# Editing a nanobody against a LysR-type protein

The target was an HTH lysR-type domain-containing protein from *Nocardioides*, possibly a single domain of it: MTETSIQSAATVIVTIGKEVISEVTMRVTYIYSLLAALRAGSYAAAAPLLHLETGSAVGKQVHKLGKHCGARLVAIKDGRLQLTPAGEELLPHLLQIVAADAAIKALRVARRSSGMPANA

The starting nanobody, numbered sequentially, was: QVQLVESGGGLVQAGGSLRLSCAASGFTVEYYRMYWYRQAPGKEREWVAAIRAFGDRTEYADSVKGRFTISRDNAKNTVYLQMNSLKPEDTAVYYCYVKNPGDYWGQGTQVTVSA

Here is the predicted structure of the unmutated complex.
């Protein structure tokens, strides 16, 4: 039991680590770009919200996110940017990543404000 | 912690109107498909309306099409159900619901339509 559990966990860690390394080009900021583009209805309208120079820059980030997810996340429909069916399916998972990122940022702020390192 | 709180129910005459509100906390309603369900006494909970994430795309049960309108105010993090041309058959407890990241239901608000 104990040895089998350790071997199974070690195998999962190696597989996850290898897959994570091969997908290093994805960034959490690409998820924010997706959200901004959906809210704004276009890449061009999203660019200033993200402090990016062009809608093309926003589009490139969303494309990289889609490549990471293995699916096209958005398409133009009825004159505005909308989630594809795959995008709708994936969005809740992407939001979980955003929530985890926000939690990490909140802890970083708390550690700076306290002036002392927190227990790890 | 996700919380959904419905309000706006009450007693109304047939042919009348009510607007229900669902105030959400712990998540952003814009990012999720949001639902209204209802449950009449002695019956199973049934789907009424849905509004998709981002934008105003809506879907309705046949029994309420043309009479009910679901909408969302992202600034107030609130979902609404405008109910017009109410019938006694619409009498039920109305629930707000979000499926992801889990099955979260509001406590419900009673709507009673008198003949």
């Amino acid at each position: 039991m104990t040895e089998t559990s350790i071997q199974s966990a070690a195998t999962v860690i190696v597989t996850i680590g290898k897959e994570v390394i091969s997908e290093v080009t994805m960034r959490v900021t690409y998820i924010y770009s997706l959200l901004a583009a959906l809210r704004a209805g276009s890449y061009a309208a999203a660019a200033p919200l993200l402090h990016l120079e062009t809608g093309s820059a926003v589009g490139k980030q969303v494309h990289k996110l889609g490549k990471h997810c293995g699916a096209r996340l958005v398409a133009i429909k009825d004159g505005r940017l909308q989630l594809t069916p795959a995008g709708e399916e994936l969005l809740p998972h992407l939001l979980q990543i955003v929530a985890a990122d926000a939690a990490i940022k909140a802890l970083r702020v708390a550690r700076r404000s306290s002036g002392m390192p927190a227990n790890a | 912690q996700v919380q959904l709180v419905e309000s706006g129910g009450g007693l109304v005459q047939a042919g009348g109107s009510l607007r229900l509100s669902c105030a959400a906390s712990g998540f952003t309603v814009e990012y999720y498909r949001m639902y209204w369900y209802r449950q009449a006494p002695g019956k199973e909970r049934e789907w009424v309306a849905a509004i998709r994430a981002f934008g105003d795309r809506t879907e309705y049960a046949d029994s309420v099409k043309g009479r009910f309108t679901i909408s969302r105010d992202n600034a107030k993090n609130t979902v609404y159900l405008q109910m017009n041309s109410l019938k006694p058959e619409d009498t039920a407890v109305y629930y707000c619901y979000v499926k992801n990241p889990g099955d979260y239901w509001g406590q419900g608000t009673q709507v009673t339509v008198s003949a």

All structures and binding outcomes here were computed, and none was measured.

## Round 1

The binder's Phe54, in CDR2, went to Val. The starting design, the initial running best, had no reliable pose, so Phe54 had no assignable partners. The edit was likely a setback for binding. The pose stayed uncertain, leaving open why a smaller, branched side chain did worse.

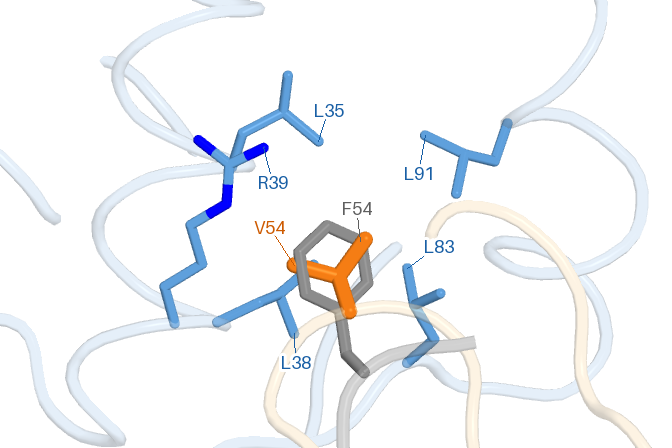
Phe54 to Val with target Leu35, Leu38 and Leu91, showing the old side chain in gray, the new in orange and target residues in blue. These views use one predicted model apiece and draw its polar contacts as dashes; only those that persist from model to model count as bonds in the text.

## Round 2

In CDR1, Tyr31 went to Trp and Tyr32 to Glu, neither tyrosine having known contacts. Against the running best, the pair lowered predicted affinity. No trustworthy pose emerged, and the larger ring could not be judged apart from the new charge.

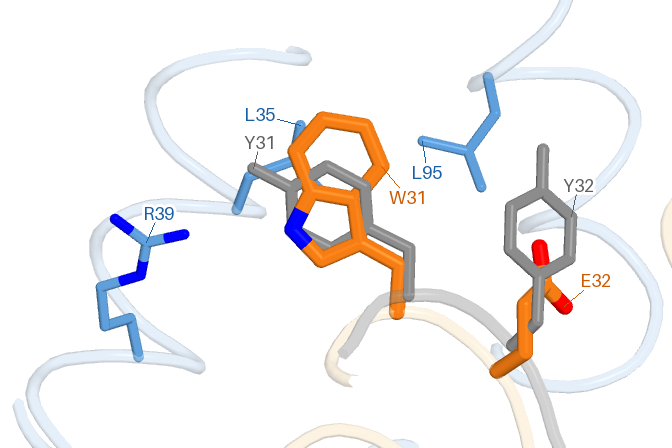
Tyr31 to Trp and Tyr32 to Glu, with target Leu35, Arg39 and Leu95.

## Round 3

Asp103 in CDR3, also without known partners, went to Gly. The binder's modelled interaction roughly matched that of the running best. The pose remained unsettled, and the acid seemed dispensable, but the starting design stayed.

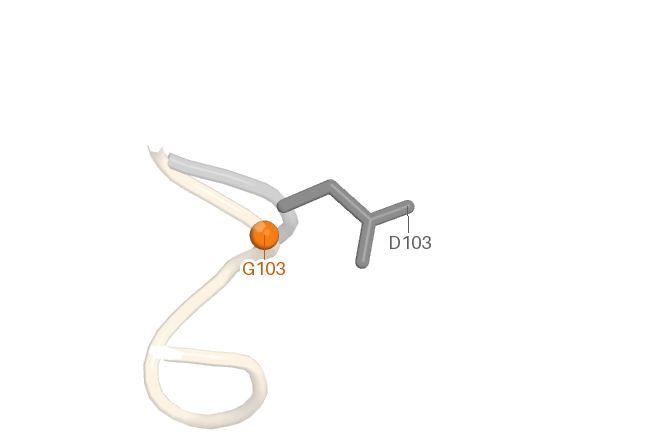
Asp103 to Gly, with the old binder overlaid on the new pose and no target residue close enough to draw.

## Round 4

Tyr31 to Trp was combined with Phe54 to Leu, both at positions with unresolved contacts. What they produced was weaker predicted binding. Both side chains were hydrophobic, but without a dependable pose neither could be singled out.

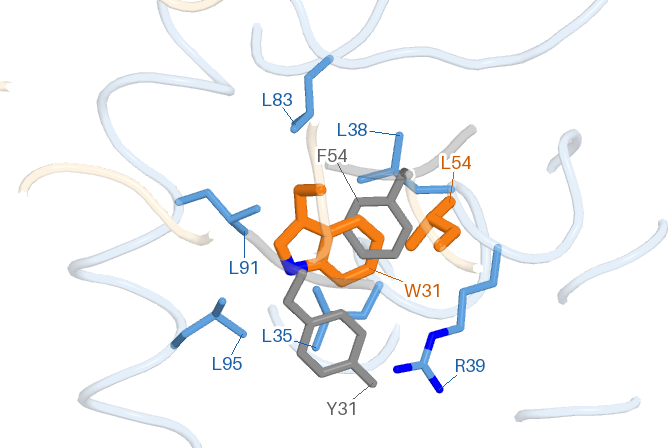
Tyr31 to Trp and Phe54 to Leu, with target Leu35, Leu38, Leu91 and Leu95.

## Round 5

At the same two positions, Tyr31 went to Arg and Phe54 to Leu. Following these edits, the complex showed impaired binding in the model. There were again no reliable contacts to explain it. Leu54 was common to both losing pairs but was never tested alone.

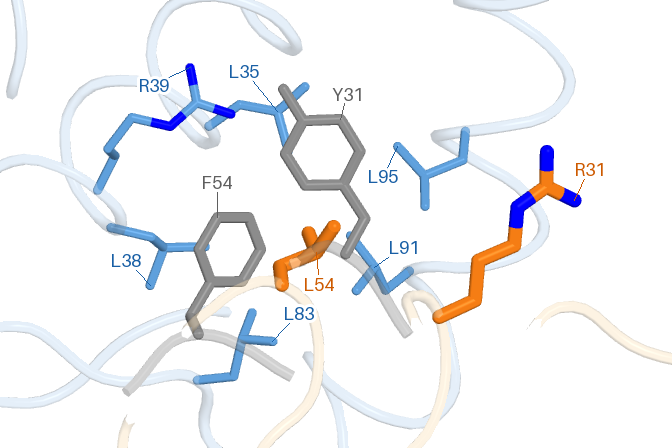
Tyr31 to Arg and Phe54 to Leu, with target Leu35, Arg39 and Leu95.

## Round 6

Phe54, its partners still undefined, went to Asn. This was likely a step backward for binding. The pose was unresolved, though a small amide would offer much less nonpolar surface than the ring.

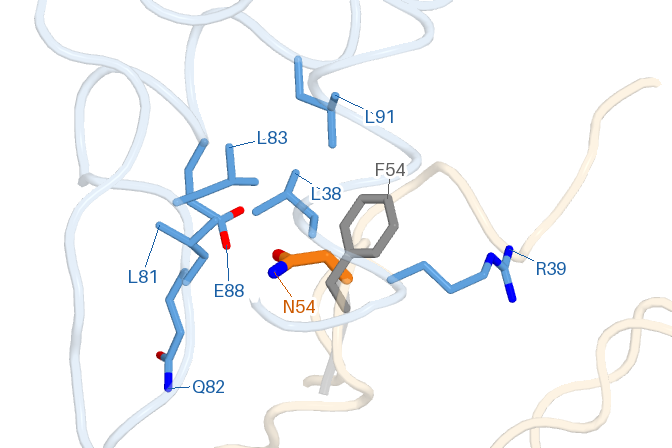
Phe54 to Asn, with target Leu38, Arg39, Leu83 and Leu91.

## Round 7

In CDR3, Pro101 went to Ser and Asp103 to Asn, neither having established contacts. Together they kept predicted affinity near baseline. Removing a backbone constraint and a charge did not settle the pose, and neither edit was kept.

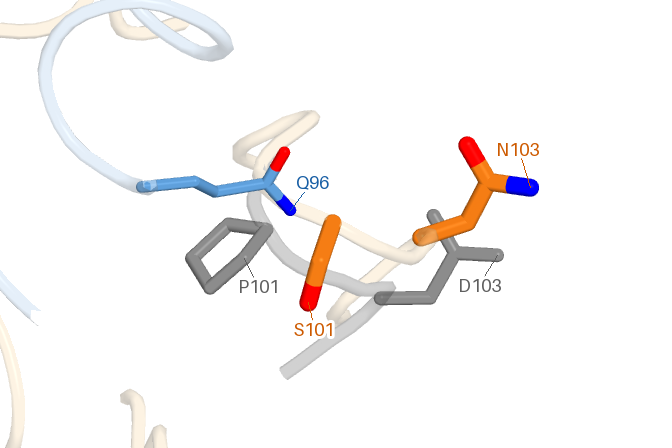
Pro101 to Ser and Asp103 to Asn, with target Gln96.

## Round 8

Asn100 in CDR3, with no identified partner, went to Ser. Carrying this edit, the binder was expected to hold the target about as well as the running best did. This modest polar swap left the pose in doubt and was set aside.

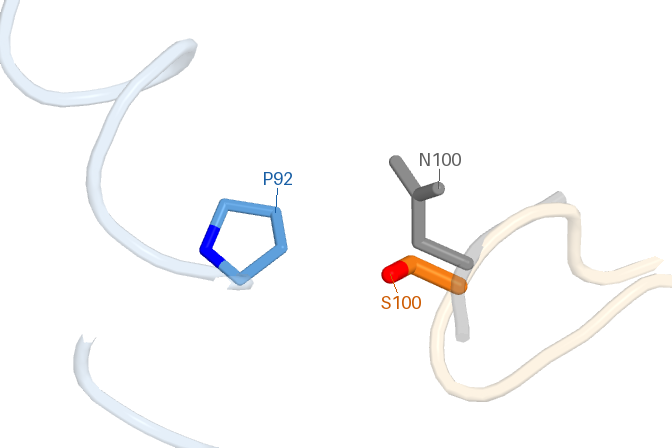
Asn100 to Ser, with target Pro92.

## Round 9

Phe54, still unplaced on the target, went to Tyr. The result was weaker computed binding. No firm pose showed why, but evidently keeping an aromatic ring was not enough, and the added hydroxyl may have been costly to bury.

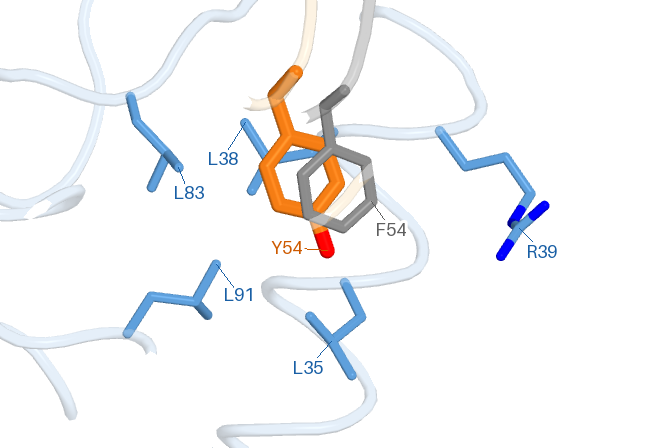
Phe54 to Tyr, with target Leu35, Leu38 and Leu91.

## Round 10

The same Phe54 went to Glu. Afterward, the complex showed impaired predicted binding and still no credible pose. With Val, Asn, Tyr and Glu each losing alone, the position appeared to need a large, wholly nonpolar side chain.

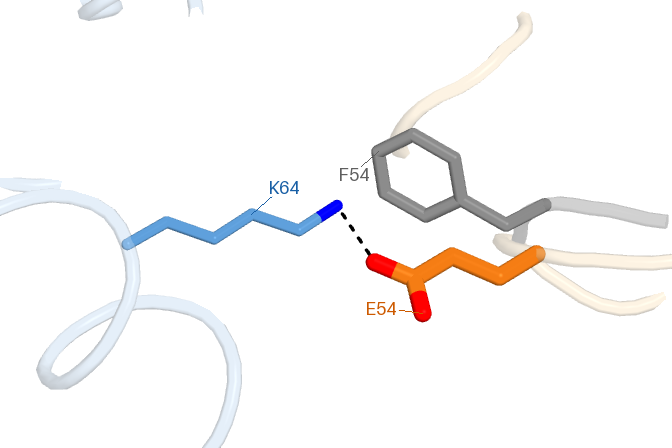
Phe54 to Glu with target Lys64, the old binder overlaid on the new pose.

## Round 11

Asn100, its contacts still unknown, went to Leu. For binding, this was likely a wash. The pose remained uncertain, and the position seemed indifferent to polarity. The starting design remained the running best.

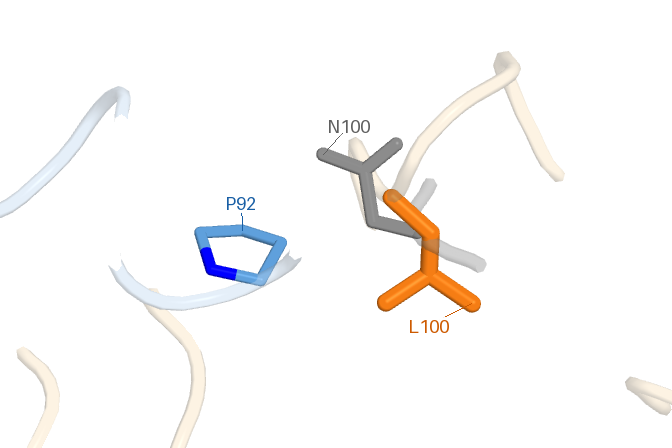
Asn100 to Leu, with target Pro92.

## Round 12

Tyr31, which had no dependable contacts, went to Phe. Relative to the running best, the edit raised predicted affinity and was carried forward. A credible pose now appeared, with Phe31 resting against the target's helical Leu35 and Leu95. Only a hydroxyl had been removed, so a purely nonpolar ring probably suited these leucines, which have no side-chain group to satisfy a hydrogen bond.

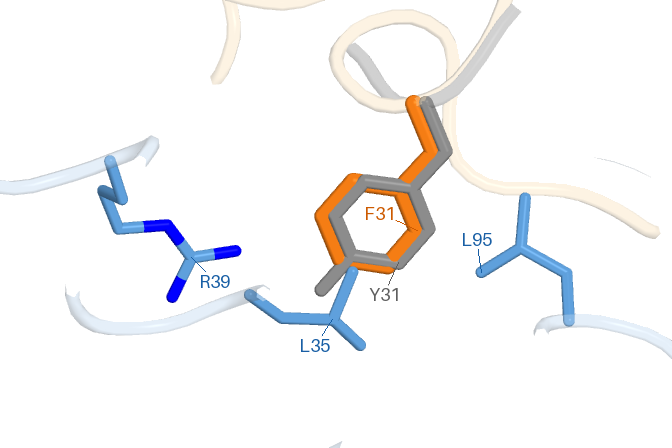
Tyr31 to Phe, with target Leu35, Arg39 and Leu95.

## Round 13

Tyr32 went to Val and Ala53, in CDR2, to Ser. Tyr32 had lain against the target's Leu95, while Ala53 had only grazed its Leu91. With both edits, the binder formed a weaker modelled interaction than the running best. The pose became unreliable again. Losing the ring's coverage of Leu95 or putting a hydroxyl near Leu91 could each have been responsible.

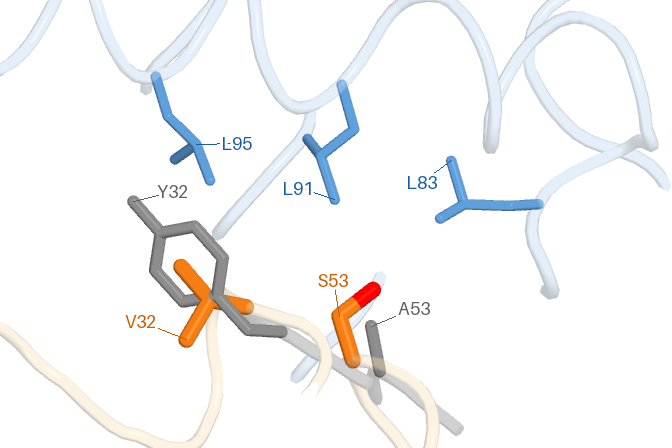
Tyr32 to Val and Ala53 to Ser, with target Leu83, Leu91 and Leu95.

## Round 14

Asp56 in CDR2, which made no persistent contact with the target, went to Gly. What this produced was tighter predicted binding, and it joined Phe31 in the running best.

Gly56 made no lasting contact either, but its surroundings shifted. The binder's Tyr32 gained packing on target Pro92, and the backbone of Phe54 hydrogen-bonded to target Arg80. The binder's Arg52 lost its salt bridge to target Glu88 and replaced Arg57 as the like charge near target Lys77, while Asn100 eased off Pro92. With such a mixed exchange, the contacts gave no clean explanation. Glycine may have let the loop adopt a more comfortable turn.

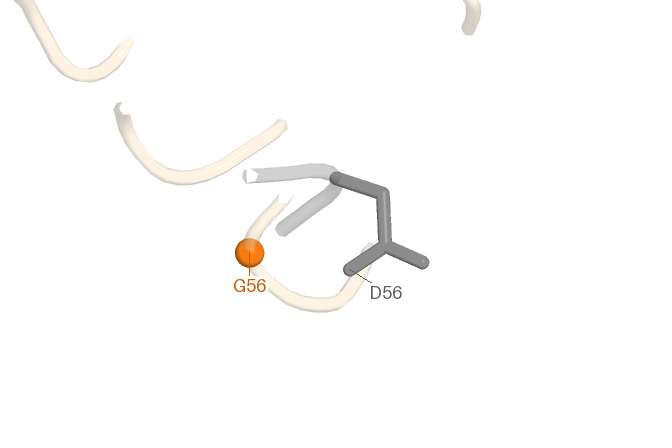
Asp56 to Gly, with no target residue close enough to draw.

## Round 15

Gly55 in CDR2 and Asn100 both went to Trp. Gly55 had brushed the target's Arg80, and Asn100 its Glu88, Glu89 and Pro92. Following the edits, the complex showed essentially unchanged predicted binding, and they were not kept.

Trp55 hydrogen-bonded to the backbone of target Leu38 and leaned on Ala40, Gly41 and Arg80, while Trp100 pressed against the three residues Asn100 had skimmed. The binder's Arg52 regained its salt bridge to Glu88, but Arg57 again approached Lys77, and the Phe54 backbone lost its bond to Arg80. Gains and losses may have cancelled, so covering more surface brought no net benefit.

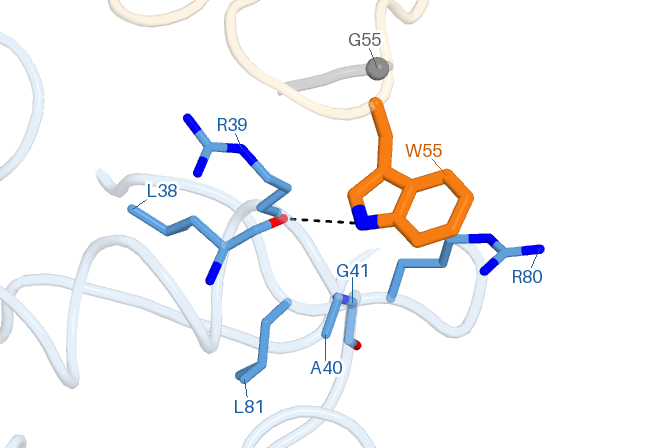
Gly55 to Trp, with target Leu38, Ala40, Gly41 and Arg80.

## Round 16

Glu30 in CDR1, which formed a salt bridge with the target's Arg39, went to Gln. The edit was likely a severe setback for binding. The model no longer found a convincing pose. Gln is nearly the same size as Glu but neutral, so the charge pairing with Arg39 was probably an anchor for the interface.

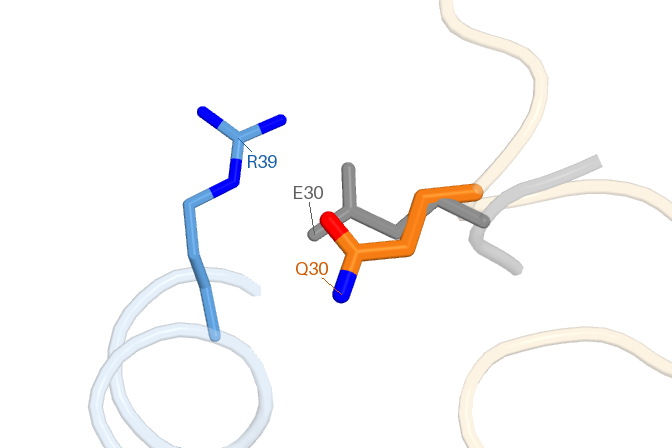
Glu30 to Gln, with target Arg39.

## Round 17

Arg52 in CDR2 went to Pro, and Pro101 to Arg. Arg52 had hydrogen-bonded to the target's Gln82 but sat near its similarly charged Lys77. Pro101 had made only glancing contact with target Pro92. With the running best as the baseline, the pair raised predicted affinity greatly, and both edits were kept.

Pro52 only skimmed Gln82, whereas Arg101 lay along target Pro92, His93 and Gln96 and hydrogen-bonded to Gln96. The binder's Phe54 lost its packing on target Leu83 and its backbone bond to Arg80, and its Arg33 came near Lys77. Arginine's reach along the helix may have helped, as might stiffening CDR2 or removing the charge at 52, but neither edit was tested alone.

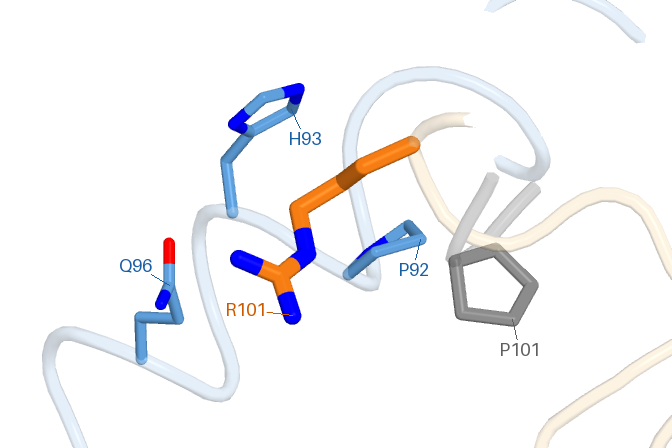
Pro101 to Arg with target Pro92, His93 and Gln96, the old binder overlaid on the new pose.

## What this target wants from a binder

The overall best carried Tyr31 to Phe, Arg52 to Pro, Asp56 to Gly and Pro101 to Arg. It was predicted to bind far better than the start, with a moderately confident interface: QVQLVESGGGLVQAGGSLRLSCAASGFTVEFYRMYWYRQAPGKEREWVAAIPAFGGRTEYADSVKGRFTISRDNAKNTVYLQMNSLKPEDTAVYYCYVKNRGDYWGQGTQVTVSA

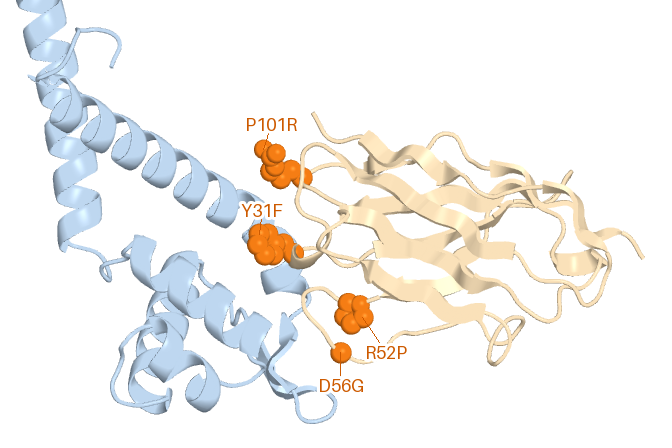
The final complex, target in pale blue and binder in pale orange, with side chains that differ from the start as orange spheres.

The predictions favored aromatic rings over the target's leucine-rich helical surface. The binder's Phe31 covered Leu95, Tyr32 covered Pro92 and Leu95, and Phe54 sat against Leu35, Leu38, Arg39 and Leu91. At 31 and 54, Phe beat Tyr, suggesting that hydroxyls were unwelcome there. Smaller or charged replacements at 54 also lost, although all were tried before a pose was established.

Around that patch, the models favored complementary charges, most clearly the binder's Glu30 against target Arg39. Its Arg33 paired with target Glu88, despite lying near Lys77, and Glu59 paired with Lys77, though neither binder position was varied. In CDR2 they favored Gly56, next to a Gly55 whose backbone bonded to target Arg80. Pro52 and Arg101, the latter reaching target Gln96, were supported only as a pair.

The predictions argued against neutralizing Glu30, replacing Phe54, or shrinking Tyr32 while making position 53 polar. They offered no reward for the changes tried at 100 and 103, or for adding tryptophans at 55 and 100 together.